The binder covered a largely hydrophobic surface of the target, made up of an exposed β-strand, the loop leading into it and a neighbouring helix. The target was an alpha-D-phosphohexomutase alpha/beta/alpha domain-containing protein, and the binder was a 64-residue minibinder. All structures and binding effects described here were computed, not measured.

Target sequence: MEKLTCFKAYDIRGKLGEELNDDIAYRIGRAYGEYLKPKTVVLGSDVRLTSESLKLALAKGLQDAGADVIDIGMTGTEEVYFATSHLNADGGIEVTASHNPINYNGMKLIREGSRPISGDSGLHAIQQLAEAENFKPLKLVINSGNGAAGHVVDAIEAQFKARNVPVEFIKIHHQPDGHFPNGIPNPLLPECRSDTASAVREYGADIGIAFDGDFDRCFLFDEH

Starting binder: MILEIDFSNAKEVAVEQLGEDAEYVREQSKKYAKEVKKKFPKLSEKFLFNLFFAILFVKAKLEQ

Computed backbone of the complex, before any changes:
């Protein structure tokens, strides 16, 4: 289970990139929605440039968990508290770095009646949900080598879809090409494997996979 | 890192007969998922299982 270190005793705070980013904000929104099962959630963000981006990712996660989002724009924390109570919303979240350094950001979470969510009052439970693997969609680079493996990749994607596995497929060398520059696909050759590794880095994928030409072996790549 | 998984010796299974052989496919998928998990610990074993299940299912379909 992946550990999310931005969850602190009373709120969310983290170094941008490493501890808090748009992907993590999305997962927090999904987890908040799954935990509280709210109909409506108020969102606000402070003046920092990264706060708007985090708020939008958070909103996407909330919406995917079935909540309606009321985005009240650039606010302070007390405006989110007021709006949550005034609109009878089921919860609210303020994206704010407060007084933290410029390379940090954070979130303050409340439930209905603007009651804080902290420690054992829900924040730990939300953390456990956000750390669950099934909330994070994976990006998968697949190299079919421009041969018959293109049909294999499509069939694999269909199986993931049929099983409701959330994965984004990034297909390279997918279309058959009779002029394979492409010769015999051999992922162990440096010139053959560089395209898959480069795509993993370029798209920020979680893993790359390349199949050999007779579909008897596959090769798994990380970003290196 | 590059990790090679050789599934050339996976049992050939006819798609229309996959019912009885579904257990074999599931067991082999778990085996490959655990092997890959050791080298790619950031990936979930559940995702890896679904990946290899899809691979082996498609391999069985192509053998027809």
């Amino acid at each position: 289970m992946e550990k999310l270190t931005c969850f602190k005793a009373y709120d969310i705070r983290g170094k941008l990139g490493e501890e808090l980013n748009d992907d993590i904000a999305y997962r927090i929104g999904r987890a908040y929605g799954e935990y509280l099962k709210p109909k409506t959630v108020v969102l606000g963000s402070d003046v920092r440039l990264t706060s708007e981006s985090l708020k939008l990712a958070l909103a996407k996660g909330l919406q995917d968990a079935g909540a309606d989002v009321i985005d009240i724009g650039m606010t302070g924390t007390e405006e989110v508290y007021f709006a949550t109570s005034h609109l009878n919303a089921d919860g609210g979240i303020e994206v704010t770095a407060s007084h933290n350094p410029i390379n940090y950001n954070g979130m303050k979470l409340i439930r209905e009646g603007s009651r804080p969510i902290s420690g054992d009052s829900g924040l730990h439970a939300i953390q456990q949900l956000a750390e669950a693997e099934n909330f994070k969609p994976l990006k998968l680079v697949i190299n079919s080598g421009n041969g018959a493996a293109g049909h294999v990749v499509d069939a694999i994607e269909a199986q993931f879809k049929a099983r409701n596995v959330p994965v984004e497929f990034i297909k390279i060398h997918h279309q058959p090409d009779g002029h394979f520059p492409n010769g015999i696909p051999n992922p162990l050759l440096p010139e053959c494997r560089s395209d898959t590794a480069s795509a993993v880095r370029e798209y920020g994928a979680d893993i790359g996979i390349a199949f050999d030409g007779d579909f008897d072996r596959c090769f798994l790549f990380d970003e290196h | 890192m590059i990790l090679e998984i050789d599934f050339s010796n996976a049992k050939e299974v006819a798609v229309e007969q996959l019912g009885e052989d579904a257990e074999y496919v599931r067991e082999q998928s778990k085996k490959y998922a655990k092997e890959v998990k050791k080298k790619f610990p950031k990936l979930s074993e559940k995702f890896l299982f679904n990946l290899f299940f899809a691979i082996l299912f498609v391999k069985a379909k192509l053998e027809q």

In the starting model, the binder's N-terminal segment paired through backbone hydrogen bonds with target D216, C218, L220 and D222. Binder F7 lay against target F211 and F215, and the binder's third helix covered the target helix bearing V152, I156 and F160. Each mutant was made from, and compared with, the current lead, meaning the best design up to that point. Below, residues belong to the binder unless attributed to the target.

## Mutant 1

M1Q and L3W were examined together, and predicted binding was diminished. M1 had hydrogen-bonded to target D222, while L3, in the strand, had paired with and rested against target L220. The mutant could not be placed reliably, so crowding by the larger tryptophan was only a possibility. The starting design remained the current lead.

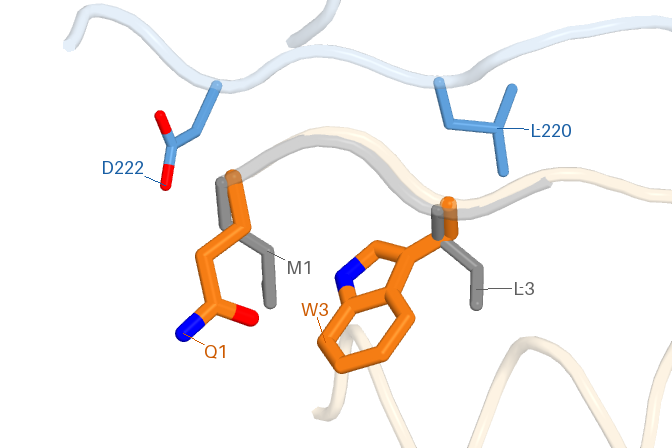
M1Q and L3W beside target L220 and D222, with old side chains gray, new ones orange and target residues blue. Only one of the repeated predictions is pictured each time, with dashes for its possible hydrogen bonds; only those that persist from model to model count as bonds in the text.

## Mutant 2

For F7V, S8K, F57N and K59Y, the predicted change in binding was negligible. V7 and K8 preserved the backbone bonds to target D216, but valine no longer reached target F211, F215 or R217, and N57 only grazed target Q159. Y59 exchanged a salt bridge with target D216 for a hydrogen bond to the target F215 backbone, while the unchanged K11 engaged target D214 and D216. Gains may have offset losses, and the mutations were not kept.

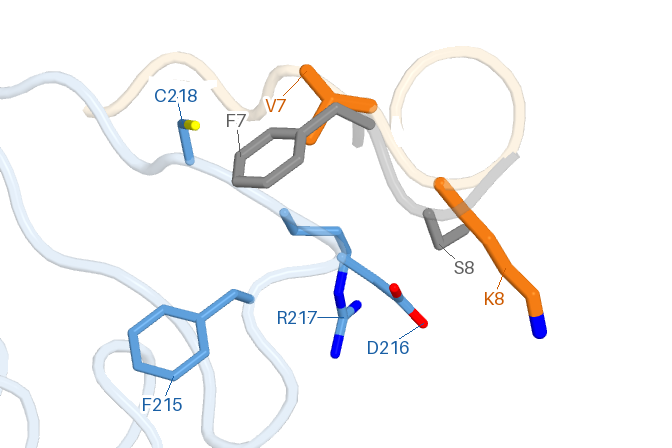
F7V and S8K near target F215, D216, R217 and C218, with the old binder superposed on the new pose.

## Mutant 3

The combination M1E, E4F, F7L and I55L lowered predicted affinity and was discarded. E4 had formed a salt bridge with target R217, and both F7 and I55 had touched target F211 and F215. No dependable binding mode emerged, but phenylalanine could not have supplied that bridge, and E1 may have been repelled by target D222.

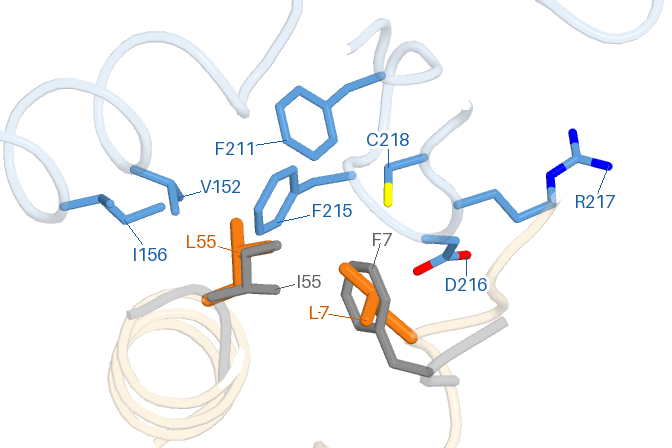
F7L and I55L with target V152, I156, F211 and F215 to C218.

## Mutant 4

Introduced into the current lead, M1L, L43F, A54I and V58W impaired modelled binding. L43 had contacted target I207, while A54 and V58 had sat against the target helix. Enlarging all three may have overfilled the interface, although the mutant's position was too uncertain to show this. None of the mutations was retained.

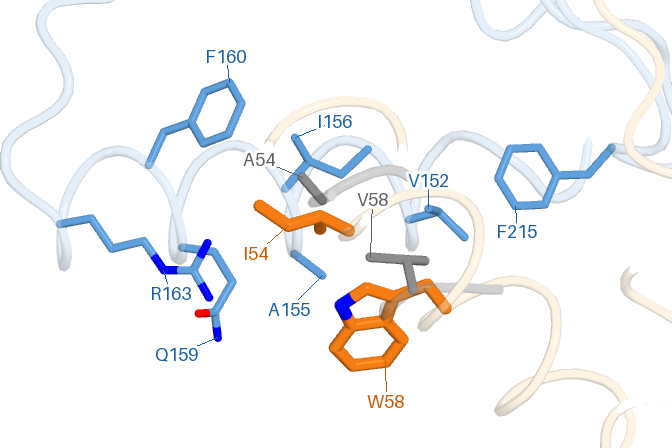
V58W and A54I among target residues including V152, I156, Q159, F160 and F215.

## Mutant 5

When M1F, I2Q, I5W and F49D were examined, computed binding was weakened. In the strand, I2 had lain against target R193, F219 and F221, and I5 against target C218; F49 had scarcely reached the target. Polar glutamine and bulky tryptophan may have suited the strand poorly, but no trustworthy complex was obtained. The current lead stood.

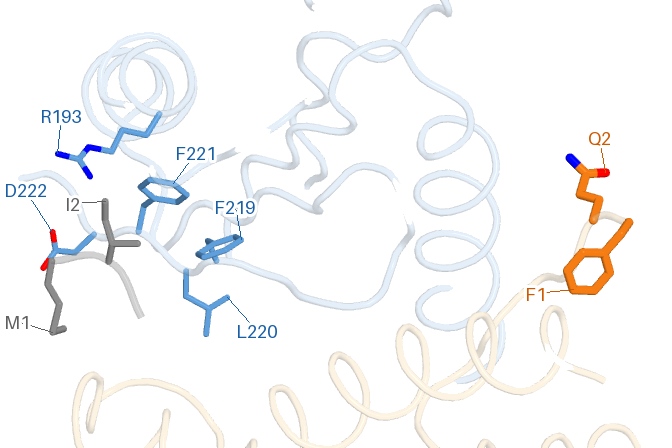
M1F and I2Q near target R193 and F219 to D222, with the mutant superposed on the earlier pose.

## Mutant 6

For L3E, F49Y and L62E, the predicted change was a decrease in binding, and the set was dropped. L3 had covered target L220, and L62, near the end of the third helix, had met target F215. The new contacts could not be assigned, but placing carboxylates against these nonpolar residues would plausibly carry a desolvation cost.

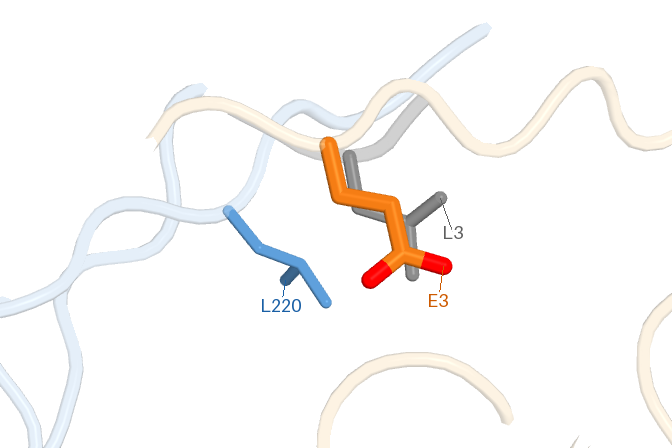
L3E beside target L220.

## Mutant 7

Together, L3N, F40R and N50Q sharply lowered predicted affinity and were rejected. F40, in a loop, had nestled against target I207 and L220 to D222, sharing target L220 with L3, and N50 had hydrogen-bonded to target R163. The mutant had no well-defined placement. Loss of hydrophobic cover around target L220 was one likely contributor.

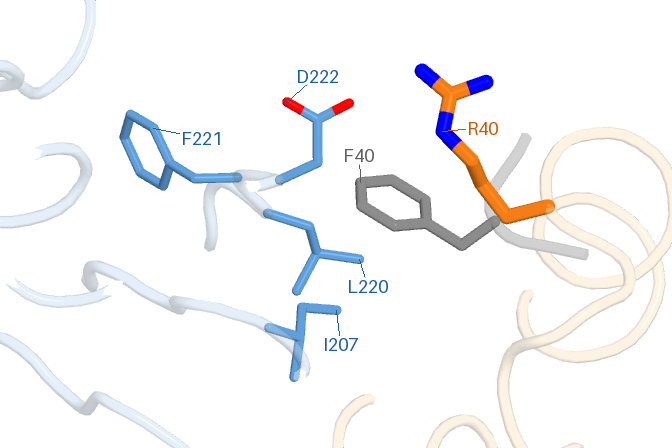
F40R near target I207, L220, F221 and D222, with the mutant superposed on the earlier pose.

## Mutant 8

Swapped into the current lead, V13Q and A54L boosted predicted binding. L54 kept alanine's contacts with target Q159 and F160 and also reached target I156, suggesting better filling of a hydrophobic space. Position 13 made no persistent contact, although its effect was not tested separately. Elsewhere, K11 gained bonds to target D214, F215 and D216, while N50 and F57 lost their contacts. This mutant became the current lead.

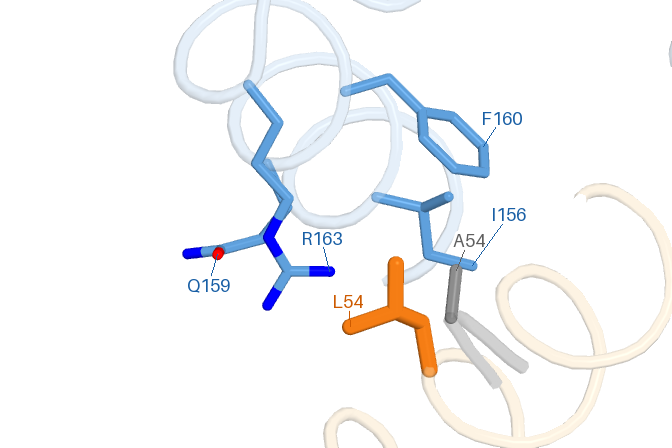
A54L with target I156, Q159, F160 and R163.

## Mutant 9

E4Q, F7I and L54K were examined next, and predicted binding was greatly diminished. The mutations removed the charge that had paired with target R217 and the ring beside target F211 and F215, and put a charge where leucine had met target I156 and F160. Any of these could have contributed, and the complex could not be modelled with confidence. The current lead was unchanged.

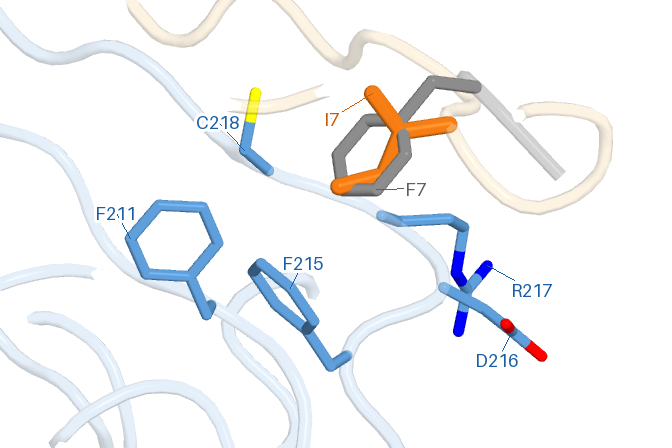
F7I with target F211 and F215 to C218.

## Mutant 10

For S8K, K59G and L62F, the computed change was an increase in binding, and all three were carried forward. In the current lead, L62 had touched only target V152, whereas F62 spread across target H151, V152 and A155. G59 gave up most of lysine's contact with target V152 and F215, and K8 kept serine's backbone bond to target D216. The broader ring, perhaps accommodated by the nearby glycine, offered a plausible explanation.

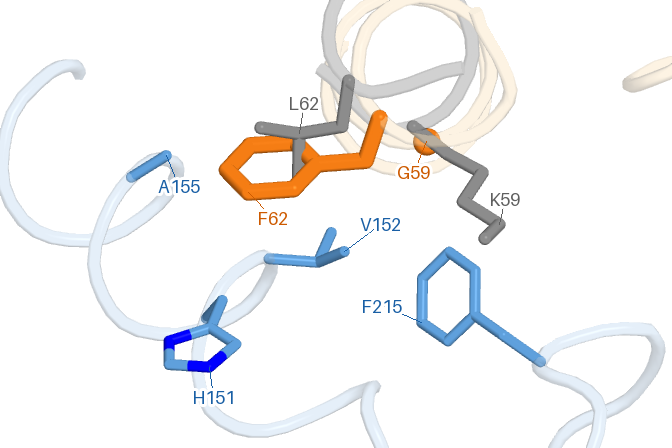
L62F and K59G near target H151, V152, A155 and F215, with the old binder superposed on the new pose.

## Mutant 11

The pair K30R and F49Y left predicted affinity about the same. Both were conservative mutations, in the second and third helices respectively, and neither position touched the target consistently before or after. They were not adopted from this mutant.

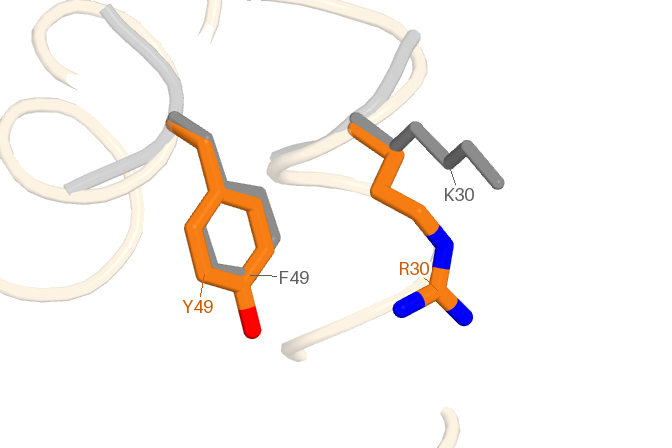
K30R and F49Y, with no target residue close enough to be drawn.

## Mutant 12

Placed in the current lead, A22L, K30R, F49Y and F57K improved modelled binding, and all four were kept. The previous mutant pointed to A22L or F57K as the source, possibly in combination with the others, but no mutated residue held a stable target contact in this model. At the N-terminus, M1 traded contacts with target F219 and F221 for hydrogen bonds to target D222, while I2 reached target R193 and lost a backbone bond to target L220. These shifts did not clearly explain the gain.

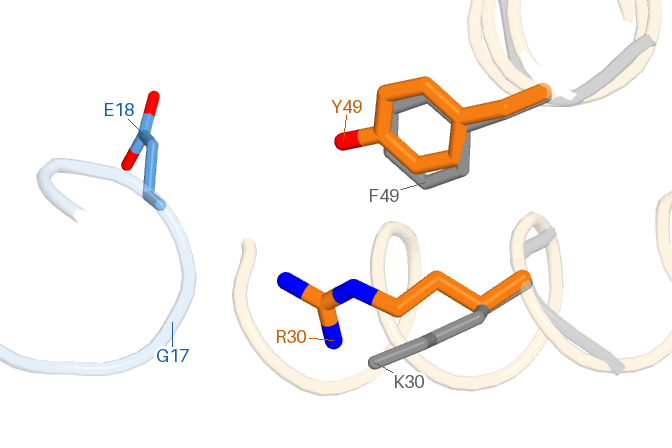
K30R and F49Y with target G17 and E18, the old binder being superposed on the new pose.

## Mutant 13

On examination of F7M, K11R and F47Y, predicted binding was severely reduced. M7 lost target F211 and F215. R11 kept the salt bridge to target D216 but not the hydrogen bonds to the target backbone at D214 and F215. F47, in the third helix, had sat among target F135, L138, L140, F160 and V167, whereas Y47 touched only target L138 and V165, possibly because its hydroxyl was poorly suited to that nonpolar pocket. The three effects could not be separated, and the mutant was discarded.

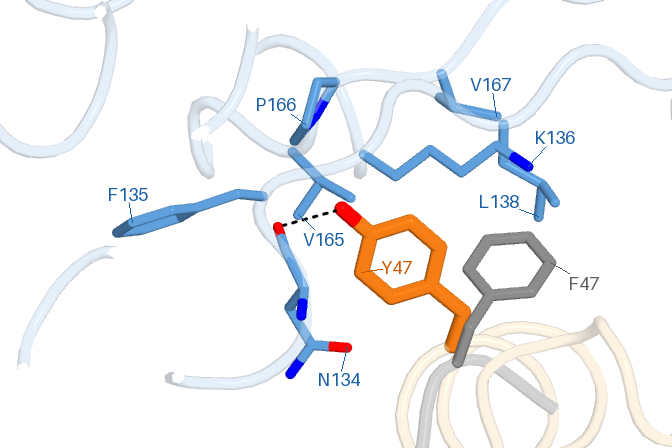
F47Y among target residues including F135, L138, V165 and V167.

## Mutant 14

For E4Y, F7I, K11Y and F53M, the expected change in binding was a decrease. Y4 and Y11 still touched the target but forfeited the salt bridges to target R217 and D216, respectively. I7 retained only target D216, and position 53 had no lasting contact in either form. Losing both charge pairing and aromatic packing probably accounted for the result, and the current lead was retained.

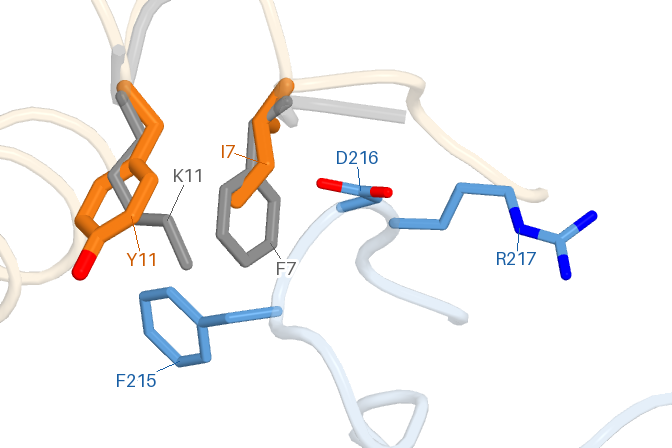
F7I and K11Y near target F215, D216 and R217, with the old binder superposed on the new pose.

## Mutant 15

The pair E16K and Q17Y raised predicted affinity and was carried forward. Both positions lay in the first helix and lacked persistent target contacts before and after, so the contacts offered no explanation. An indirect effect on charge distribution or helix packing was possible.

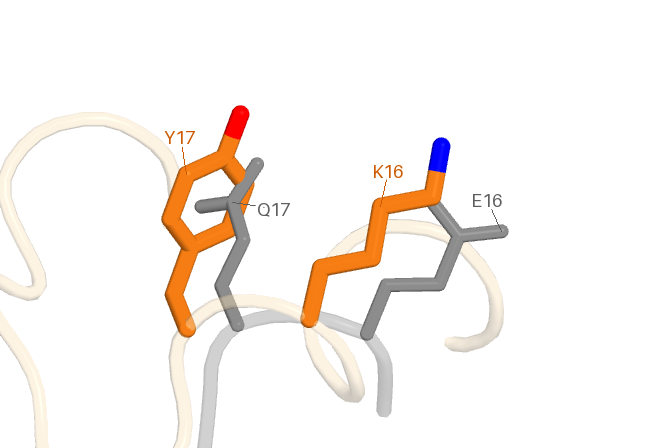
E16K and Q17Y, with the old binder superposed on the new pose and no target residue near enough to be drawn.

## Resulting design and target preferences

Mutant 15 was the best design overall and was predicted to bind far better than the start. It carried S8K, V13Q, E16K, Q17Y, A22L, K30R, F49Y, A54L, F57K, K59G and L62F.

Final binder: MILEIDFKNAKEQAVKYLGEDLEYVREQSRKYAKEVKKKFPKLSEKFLYNLFFLILKVGAKFEQ

In its model, L22 touched target E18 and K57 formed a salt bridge with the same residue, a possible rationale for mutations unexplained when first introduced. K46 also paired with target E133.

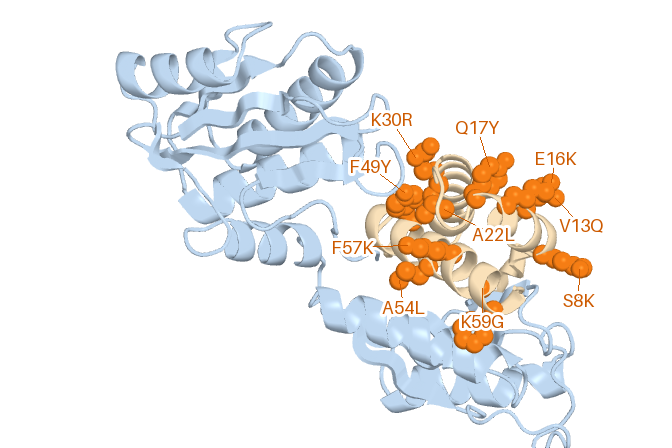
The whole final complex, with the target pale blue, the binder pale orange and side chains that differ from the start as orange spheres.

The predictions favored a binder that paired its N-terminal backbone with target D216 to D222 and covered the adjoining surface with hydrophobic I2, L3 and F40. They favored phenylalanine at position 47 in the nonpolar pocket, aliphatic residues at 54, 55 and 58, and an aromatic ring at 62 against the target helix. Phenylalanine at 7 made the broadest contacts of the residues tried there, although valine was tolerated alongside other mutations. Charges were favored where they had partners, notably E4 with target R217 and K11 with target D216 and its loop.

The predictions disfavored sets that put polar or charged residues on the hydrophobic contacts, introduced tryptophan at 3, 5 or 58, or replaced E4 or K11. Because every mutant combined several mutations, these preferences for individual positions remained inferences.